The target was a Nudix hydrolase domain-containing protein.

Target sequence: MADAPEFASREDWLNSLHRVFAAAGCLITDPEGRVLIVKAGYRDDWQFVGGTVDLGENAQQCATRELHEETGLHREAGDLLVVAWTHPSGELGHPACHFLFDLGVFPADTPIVLPEGELDAYRWATVPEALALLGPARALRLEAGLAARADGRARVVTAPNSGF

Starting binder: SRILDEIEKLLEEYKRTGDEKIKMRAIRLARKVINAILYSKGSIIKNVSEDERRKLEEWLIILAFSPDVSRDELIEILEYLIKLENR

Here is the predicted structure of the unmutated complex.
Amino acid sequence: MADAPEFASREDWLNSLHRVFAAAGCLITDPEGRVLIVKAGYRDDWQFVGGTVDLGENAQQCATRELHEETGLHREAGDLLVVAWTHPSGELGHPACHFLFDLGVFPADTPIVLPEGELDAYRWATVPEALALLGPARALRLEAGLAARADGRARVVTAPNSGF
Amino acid sequence: SRILDEIEKLLEEYKRTGDEKIKMRAIRLARKVINAILYSKGSIIKNVSEDERRKLEEWLIILAFSPDVSRDELIEILEYLIKLENR
Repeated sequence: MADAPEFASREDWLNSLHRVFAAAGCLITDPEGRVLIVKAGYRDDWQFVGGTVDLGENAQQCATRELHEETGLHREAGDLLVVAWTHPSGELGHPACHFLFDLGVFPADTPIVLPEGELDAYRWATVPEALALLGPARALRLEAGLAARADGRARVVTAPNSGF
Repeated sequence: SRILDEIEKLLEEYKRTGDEKIKMRAIRLARKVINAILYSKGSIIKNVSEDERRKLEEWLIILAFSPDVSRDELIEILEYLIKLENR
């Protein structure tokens, strides 16, 4: 820590730093413990309600905004449950950080309004069903998220890049 | 495709109005499409060359990290995505 690389300018130093894509997702369940998951027609996988973090917002604000955009529901995102760090290796070339926030419980008959063209379907899935449909990286986040909700301890996990 | 139809609609509206809400929605949809092309097995756009992948990766960085994507640059990105589907 005594030595940092010498840089010709602040701009050069800033350009030397690694960048991380940030995304936020919502853990939403019904009273029976089913998980709300969504499907976009242009993808082959099911996903959490969520999306990438915009400039000008933090990840919790992103989860709140995406809840409304993707379901029509209004609720401020609650506790941070999971930070999932994606390794920089592979096709992506850049690491990604996925934040999973607790959105709590909604009745299963809550009206869901999907954004036209963007999402094709939603499902209140049992936990085993959600684990199968989400794929390995998102399943890891779901398991960690449910554990974090149960004991109040947020998880940091490492997962393969899931595309988000 | 439905997502690219929506992007085309947003492109036309953005060209006409310059509306910031339209700009932000177009940015979000462009990021979603680019992410799917690069990282989803079931991408709606297939046979993307290495040069095309590199360009899309650079644009994903710009859309995710630049505070001030210009009007011209956003239009260029959206038109490129529409063209990729139609080739």

All structures and outcomes described here were predicted by computation, and none was measured at the bench.

The binder bearing N35M+A64M was predicted to perform like the starting design, which remained the incumbent. On binder helix 2, M35 traded a hydrogen bond to target R43 for packing against target T52 and F164. On helix 3, M64 kept alanine's contact with target F21 and also reached T52. The added packing may have been offset by the lost bond and by contacts that binder I3 and I61 gave up.

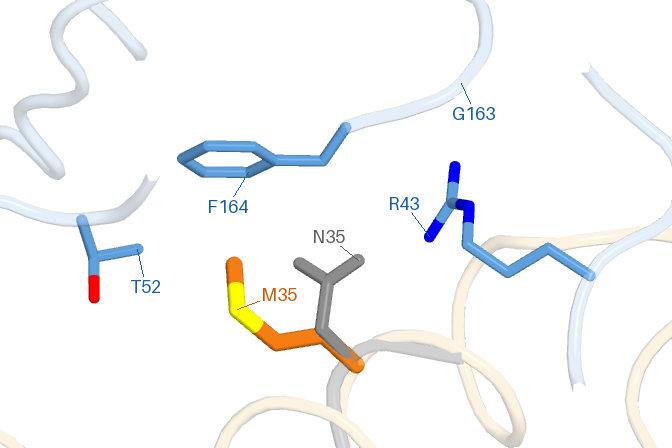
N35M is shown with target R43, T52, G163 and F164, with the old side chain gray, the new one orange and the target residues blue. Only one of the repeated predictions is pictured each time, with dashes for its possible hydrogen bonds; the text goes by what most predictions agree on, which may be fewer bonds.

The I3L+R28F variant was expected to bind far less tightly than the incumbent. Binder I3, on helix 1, had rested against target Y42 and E118, while R28, on helix 2, had formed salt bridges with target D54 and E69. The variant could not be placed reliably. Removing the charge between two carboxylates was the likelier cause, although the replacements were not separated.

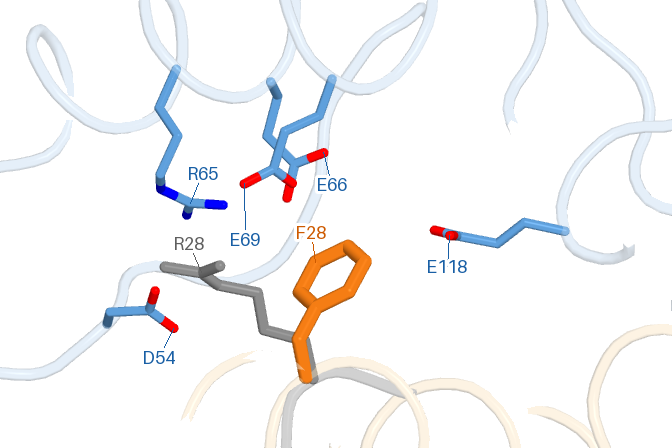
R28F is overlaid on the incumbent's pose, near target D54, R65 and E69.

R28H+I44V was predicted to weaken binding. Binder H28 made a hydrogen bond to target E118 in place of both salt bridges, and the binder's A64 and F65 lost touch with target F21. In the binder loop, V44 still lay against target Y42 and added a backbone hydrogen bond to it. Suspicion therefore fell on histidine, which is shorter than arginine and mostly neutral.

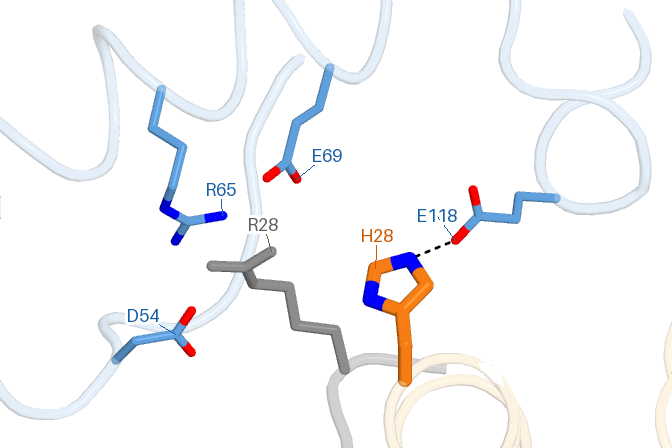
R28H is shown with target D54, R65, E69 and E118.

The binder bearing R28M+S43E fell far below the incumbent in the prediction, with no dependable binding arrangement. Methionine is long and flexible but could not replace the salt bridges of binder R28. Binder S43, in the loop, had only grazed target Y42, and the cost of an acid there remained unknown.

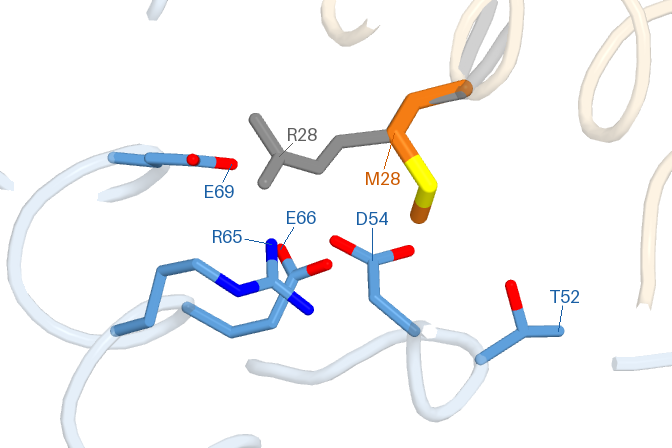
R28M is overlaid on the incumbent's pose, beside target D54, R65 and E69.

As modelled, the R31F+I44V variant seemed likely to bind less tightly than the incumbent. Binder R31, on helix 2, had hydrogen-bonded to target T52 and paired with D54. Phenylalanine instead settled against target F21 and F164, the binder shifted, and its R28 lost the bridge to target E69. V44 made the same contacts as before, so the missing arginine was the more plausible cause, though valine was never tested alone.

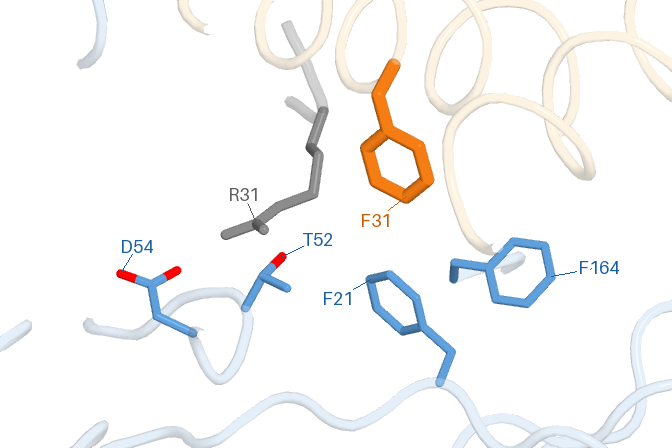
R31F is shown among target F21, T52, D54 and F164.

K32M was predicted to weaken binding. Methionine at this helix 2 position preserved the packing against target Y42 and E118 but gave up the salt bridges to E70 and E118. As a single replacement, it argued directly that this acidic patch favored a positive charge over a chain of merely similar size.

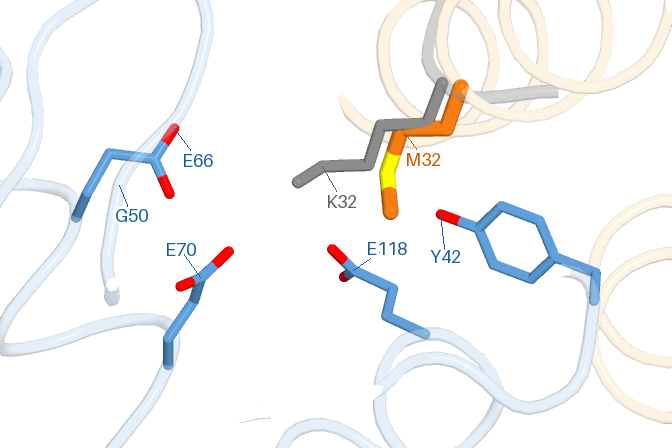
K32M is shown with target Y42, E66, E70 and E118.

The binder bearing R28E+N35M was computed to underperform the incumbent by a wide margin, and its position on the target was uncertain. In the old arrangement, binder E28 would have faced target D54 and E69, presumably meeting more repulsion than nearby target R65 could offset. N35M had already appeared in a neutral pair, which made it the weaker suspect.

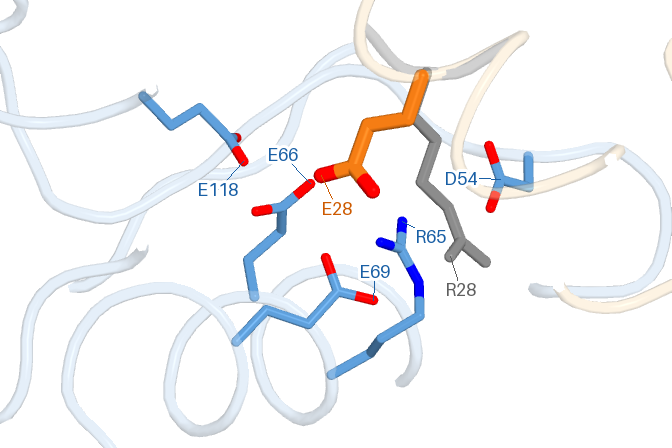
R28E is overlaid on the incumbent's pose, near target D54, R65, E66 and E69.

Taken alone, I3V was expected to tighten binding, and this variant became the incumbent. The smaller side chain on helix 1 stayed against target Y42 and touched G117 instead of E118, while binder K32 gained a salt bridge to target E66. Trimming one carbon may have let the binder settle better against the acidic patch.

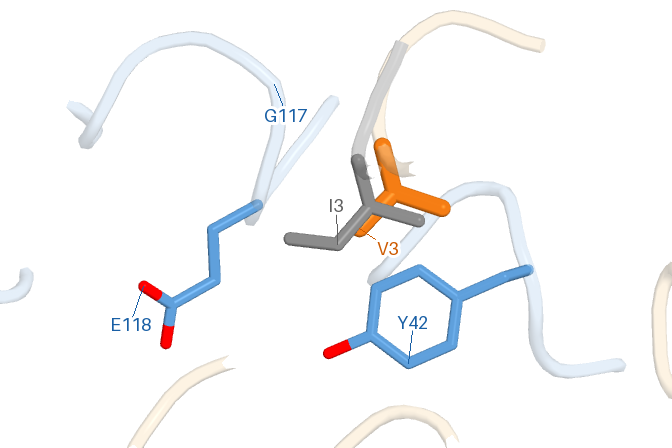
I3V is shown with target Y42, G117 and E118.

A36L+L38V was predicted to weaken binding severely and yielded no trustworthy complex. Both positions lay on binder helix 2, where A36 had fitted against target Y42 and R43 and L38 had made no consistent target contact. Leucine may have been too bulky at 36, or valine at 38 may have unsettled the binder's own helix.

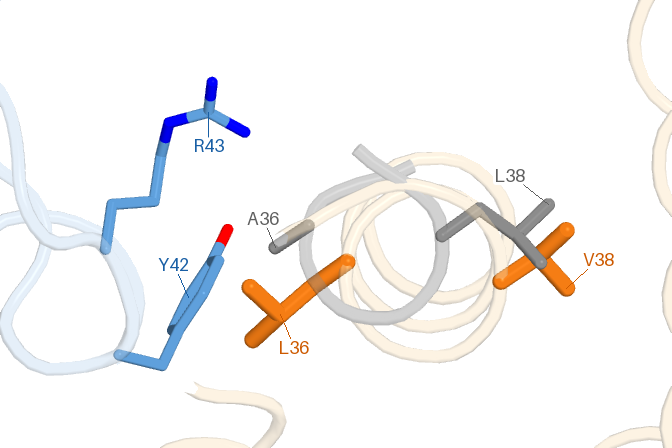
A36L+L38V is shown with target Y42 and R43.

The binder bearing E6V+I61E outperformed the incumbent in the prediction, and both replacements were carried forward. On helix 1, E6 had only brushed target E116 and G117, whereas valine packed against G117 and removed a negative charge near an acidic loop. On helix 3, E61 kept the contact with target H94 and added a salt bridge to target R19. Both plausibly improved the charge match, but neither could be credited separately.

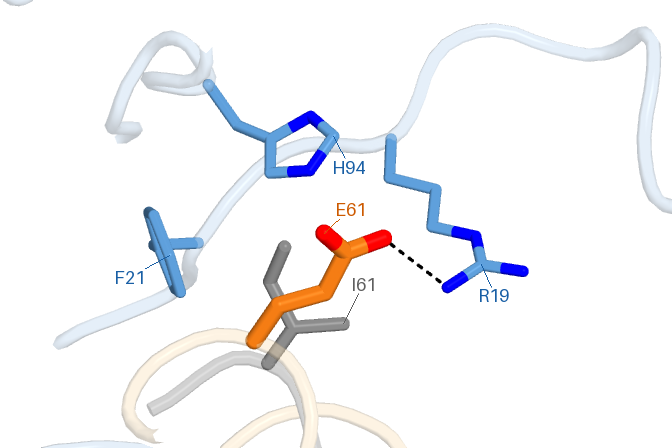
I61E is shown with target R19, F21 and H94.

On its own, the E57Y variant was expected to bind about as tightly as the incumbent, and it was not kept. Binder E57, on helix 3, had touched target L92. Tyrosine retained that contact, reached G93 and hydrogen-bonded to the backbone of H94. The contacts did not explain why this brought no benefit.

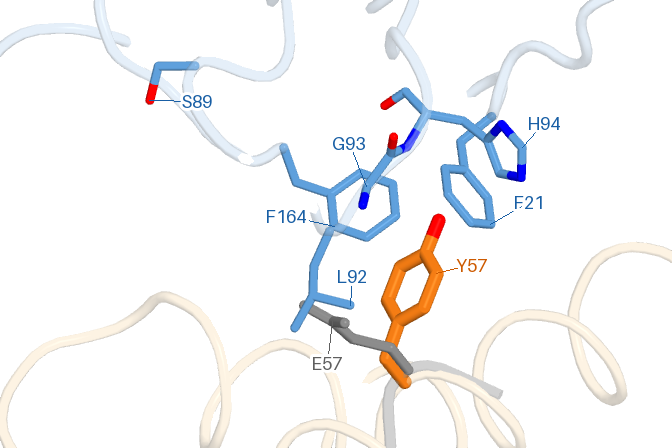
E57Y is shown near target F21, L92, G93 and H94.

S40Y was predicted to weaken binding. In the binder loop, serine had lain against target R43 and hydrogen-bonded to D45, while tyrosine touched both without that bond. Several helix 2 contacts also disappeared, although binder K41 gained a backbone bond to target D44. A small polar side chain probably suited this close approach of two loops better than a ring.

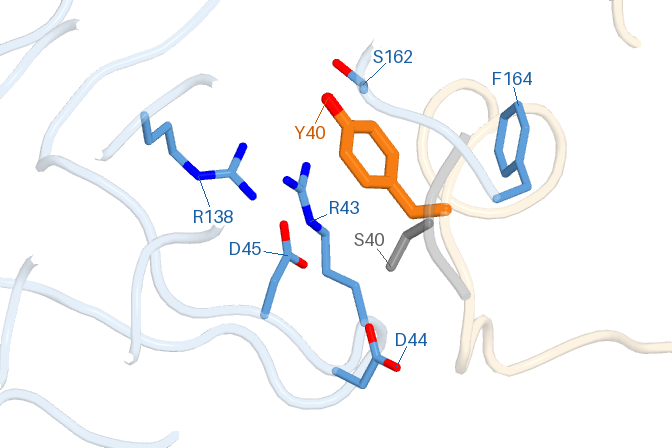
S40Y is shown with target R43, D44 and D45.

The binder bearing N35I+E57Y was predicted to outperform the incumbent and took its place. Binder I35 gave up the hydrogen bond to target R43 and offered a nonpolar surface to target F164. Binder Y57 now lay against target F21, L92, G93 and H94, with hydrogen bonds to the L92 and H94 backbones and the H94 side chain. Since E57Y alone had been neutral, the gain apparently needed I35, either for its own packing or because it helped seat the tyrosine.

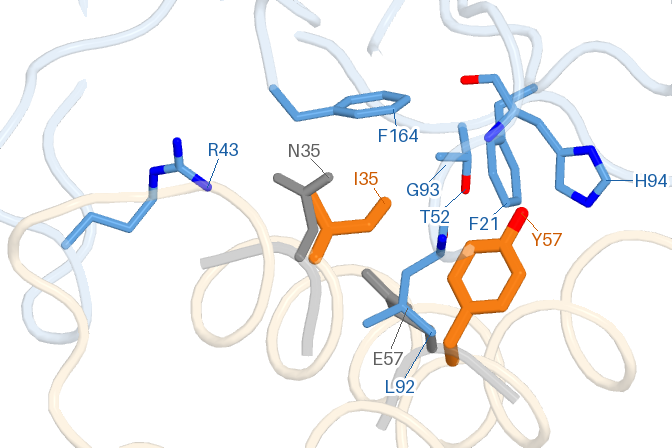
N35I+E57Y is shown with target F21, R43, L92, H94 and F164.

The R28D+K32F variant was expected to bind far less tightly than the incumbent, and no reliable placement emerged. Binder R28 had bridged to target D54 and E69, and binder K32 to target E66 and E70. Presenting an acid and an aromatic ring to those carboxylates most likely undid the charge pairing along helix 2.

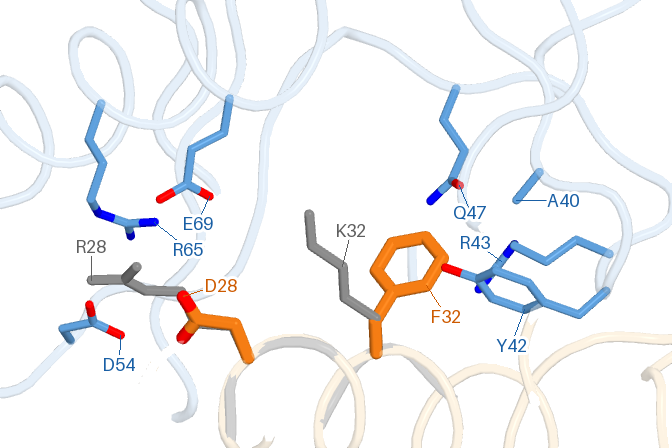
R28D+K32F is overlaid on the incumbent's pose, near target Y42, D54, R65 and E69.

F65M was predicted to leave binding essentially unchanged, so phenylalanine stayed. On binder helix 3, F65 had covered target R19, V20, F21 and H94, whereas methionine only skimmed target L55. New hydrogen bonds from binder R31 and S66 to the backbones of target T52 and L55, respectively, may have compensated, or the ring may have contributed less than its contacts suggested.

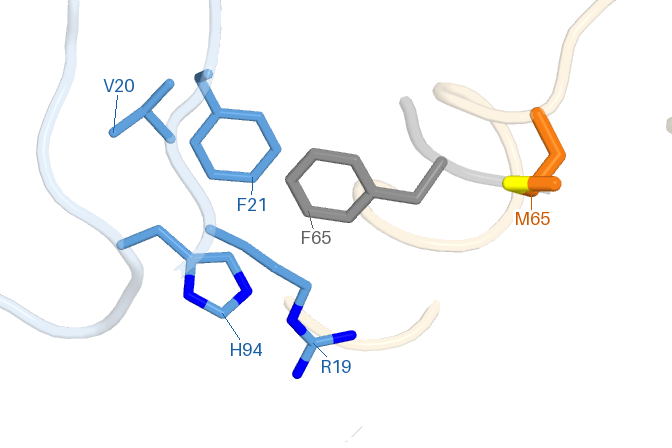
F65M is shown with target R19, V20, F21 and H94.

The binder bearing V6A+R31A was computed to fall far short of the incumbent. Binder A6 still touched target G117, as valine had, but A31 kept neither the hydrogen bond to target T52 nor the salt bridge to D54. Together with the earlier R31F pair, this pointed to the loss of arginine, although V6A may have shared the cost.

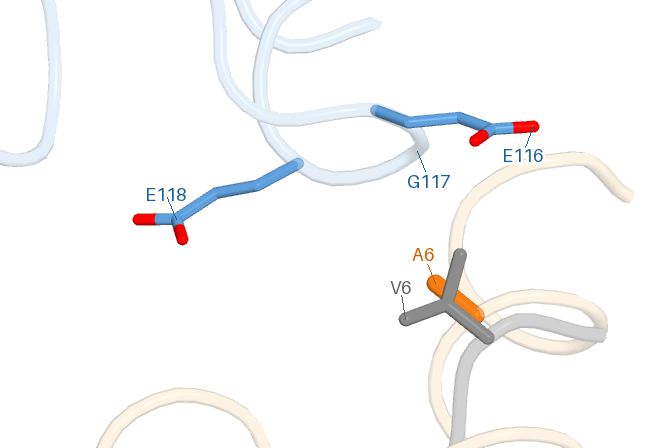
V6A is shown with target E116, G117 and E118.

The best design overall carried I3V+E6V+N35I+E57Y+I61E. It was predicted to bind far better than the starting binder, and its interface was modelled with confidence.

Final binder: SRVLDVIEKLLEEYKRTGDEKIKMRAIRLARKVIIAILYSKGSIIKNVSEDERRKLYEWLEILAFSPDVSRDELIEILEYLIKLENR

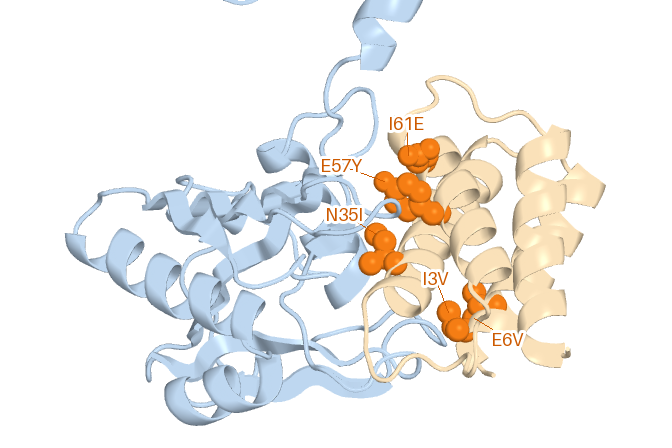
The whole final complex is shown with the target pale blue, the binder pale orange and the side chains that differ from the start as orange spheres.

Above all, the predictions favored positive charge along binder helix 2: R28 for target D54 and E69, R31 for target T52 and D54, and K32 for target E66 and E70. Every variant that replaced one of these fared worse, although only K32 was replaced alone. Around that core they favored compact nonpolar side chains, with binder V3 and A36 against target Y42, V6 against target G117, and I35 against target F164. On helix 3 they favored a tyrosine at 57 and a glutamate at 61, both able to pack and hydrogen-bond at the target loop around H94. The gains at 6, 35, 57 and 61 came only in pairs, and position 65 accepted either phenylalanine or methionine. The predictions argued against neutral or acidic residues facing the target's carboxylates, against a bulky ring in place of binder S40 and, less certainly, against enlarging binder A36.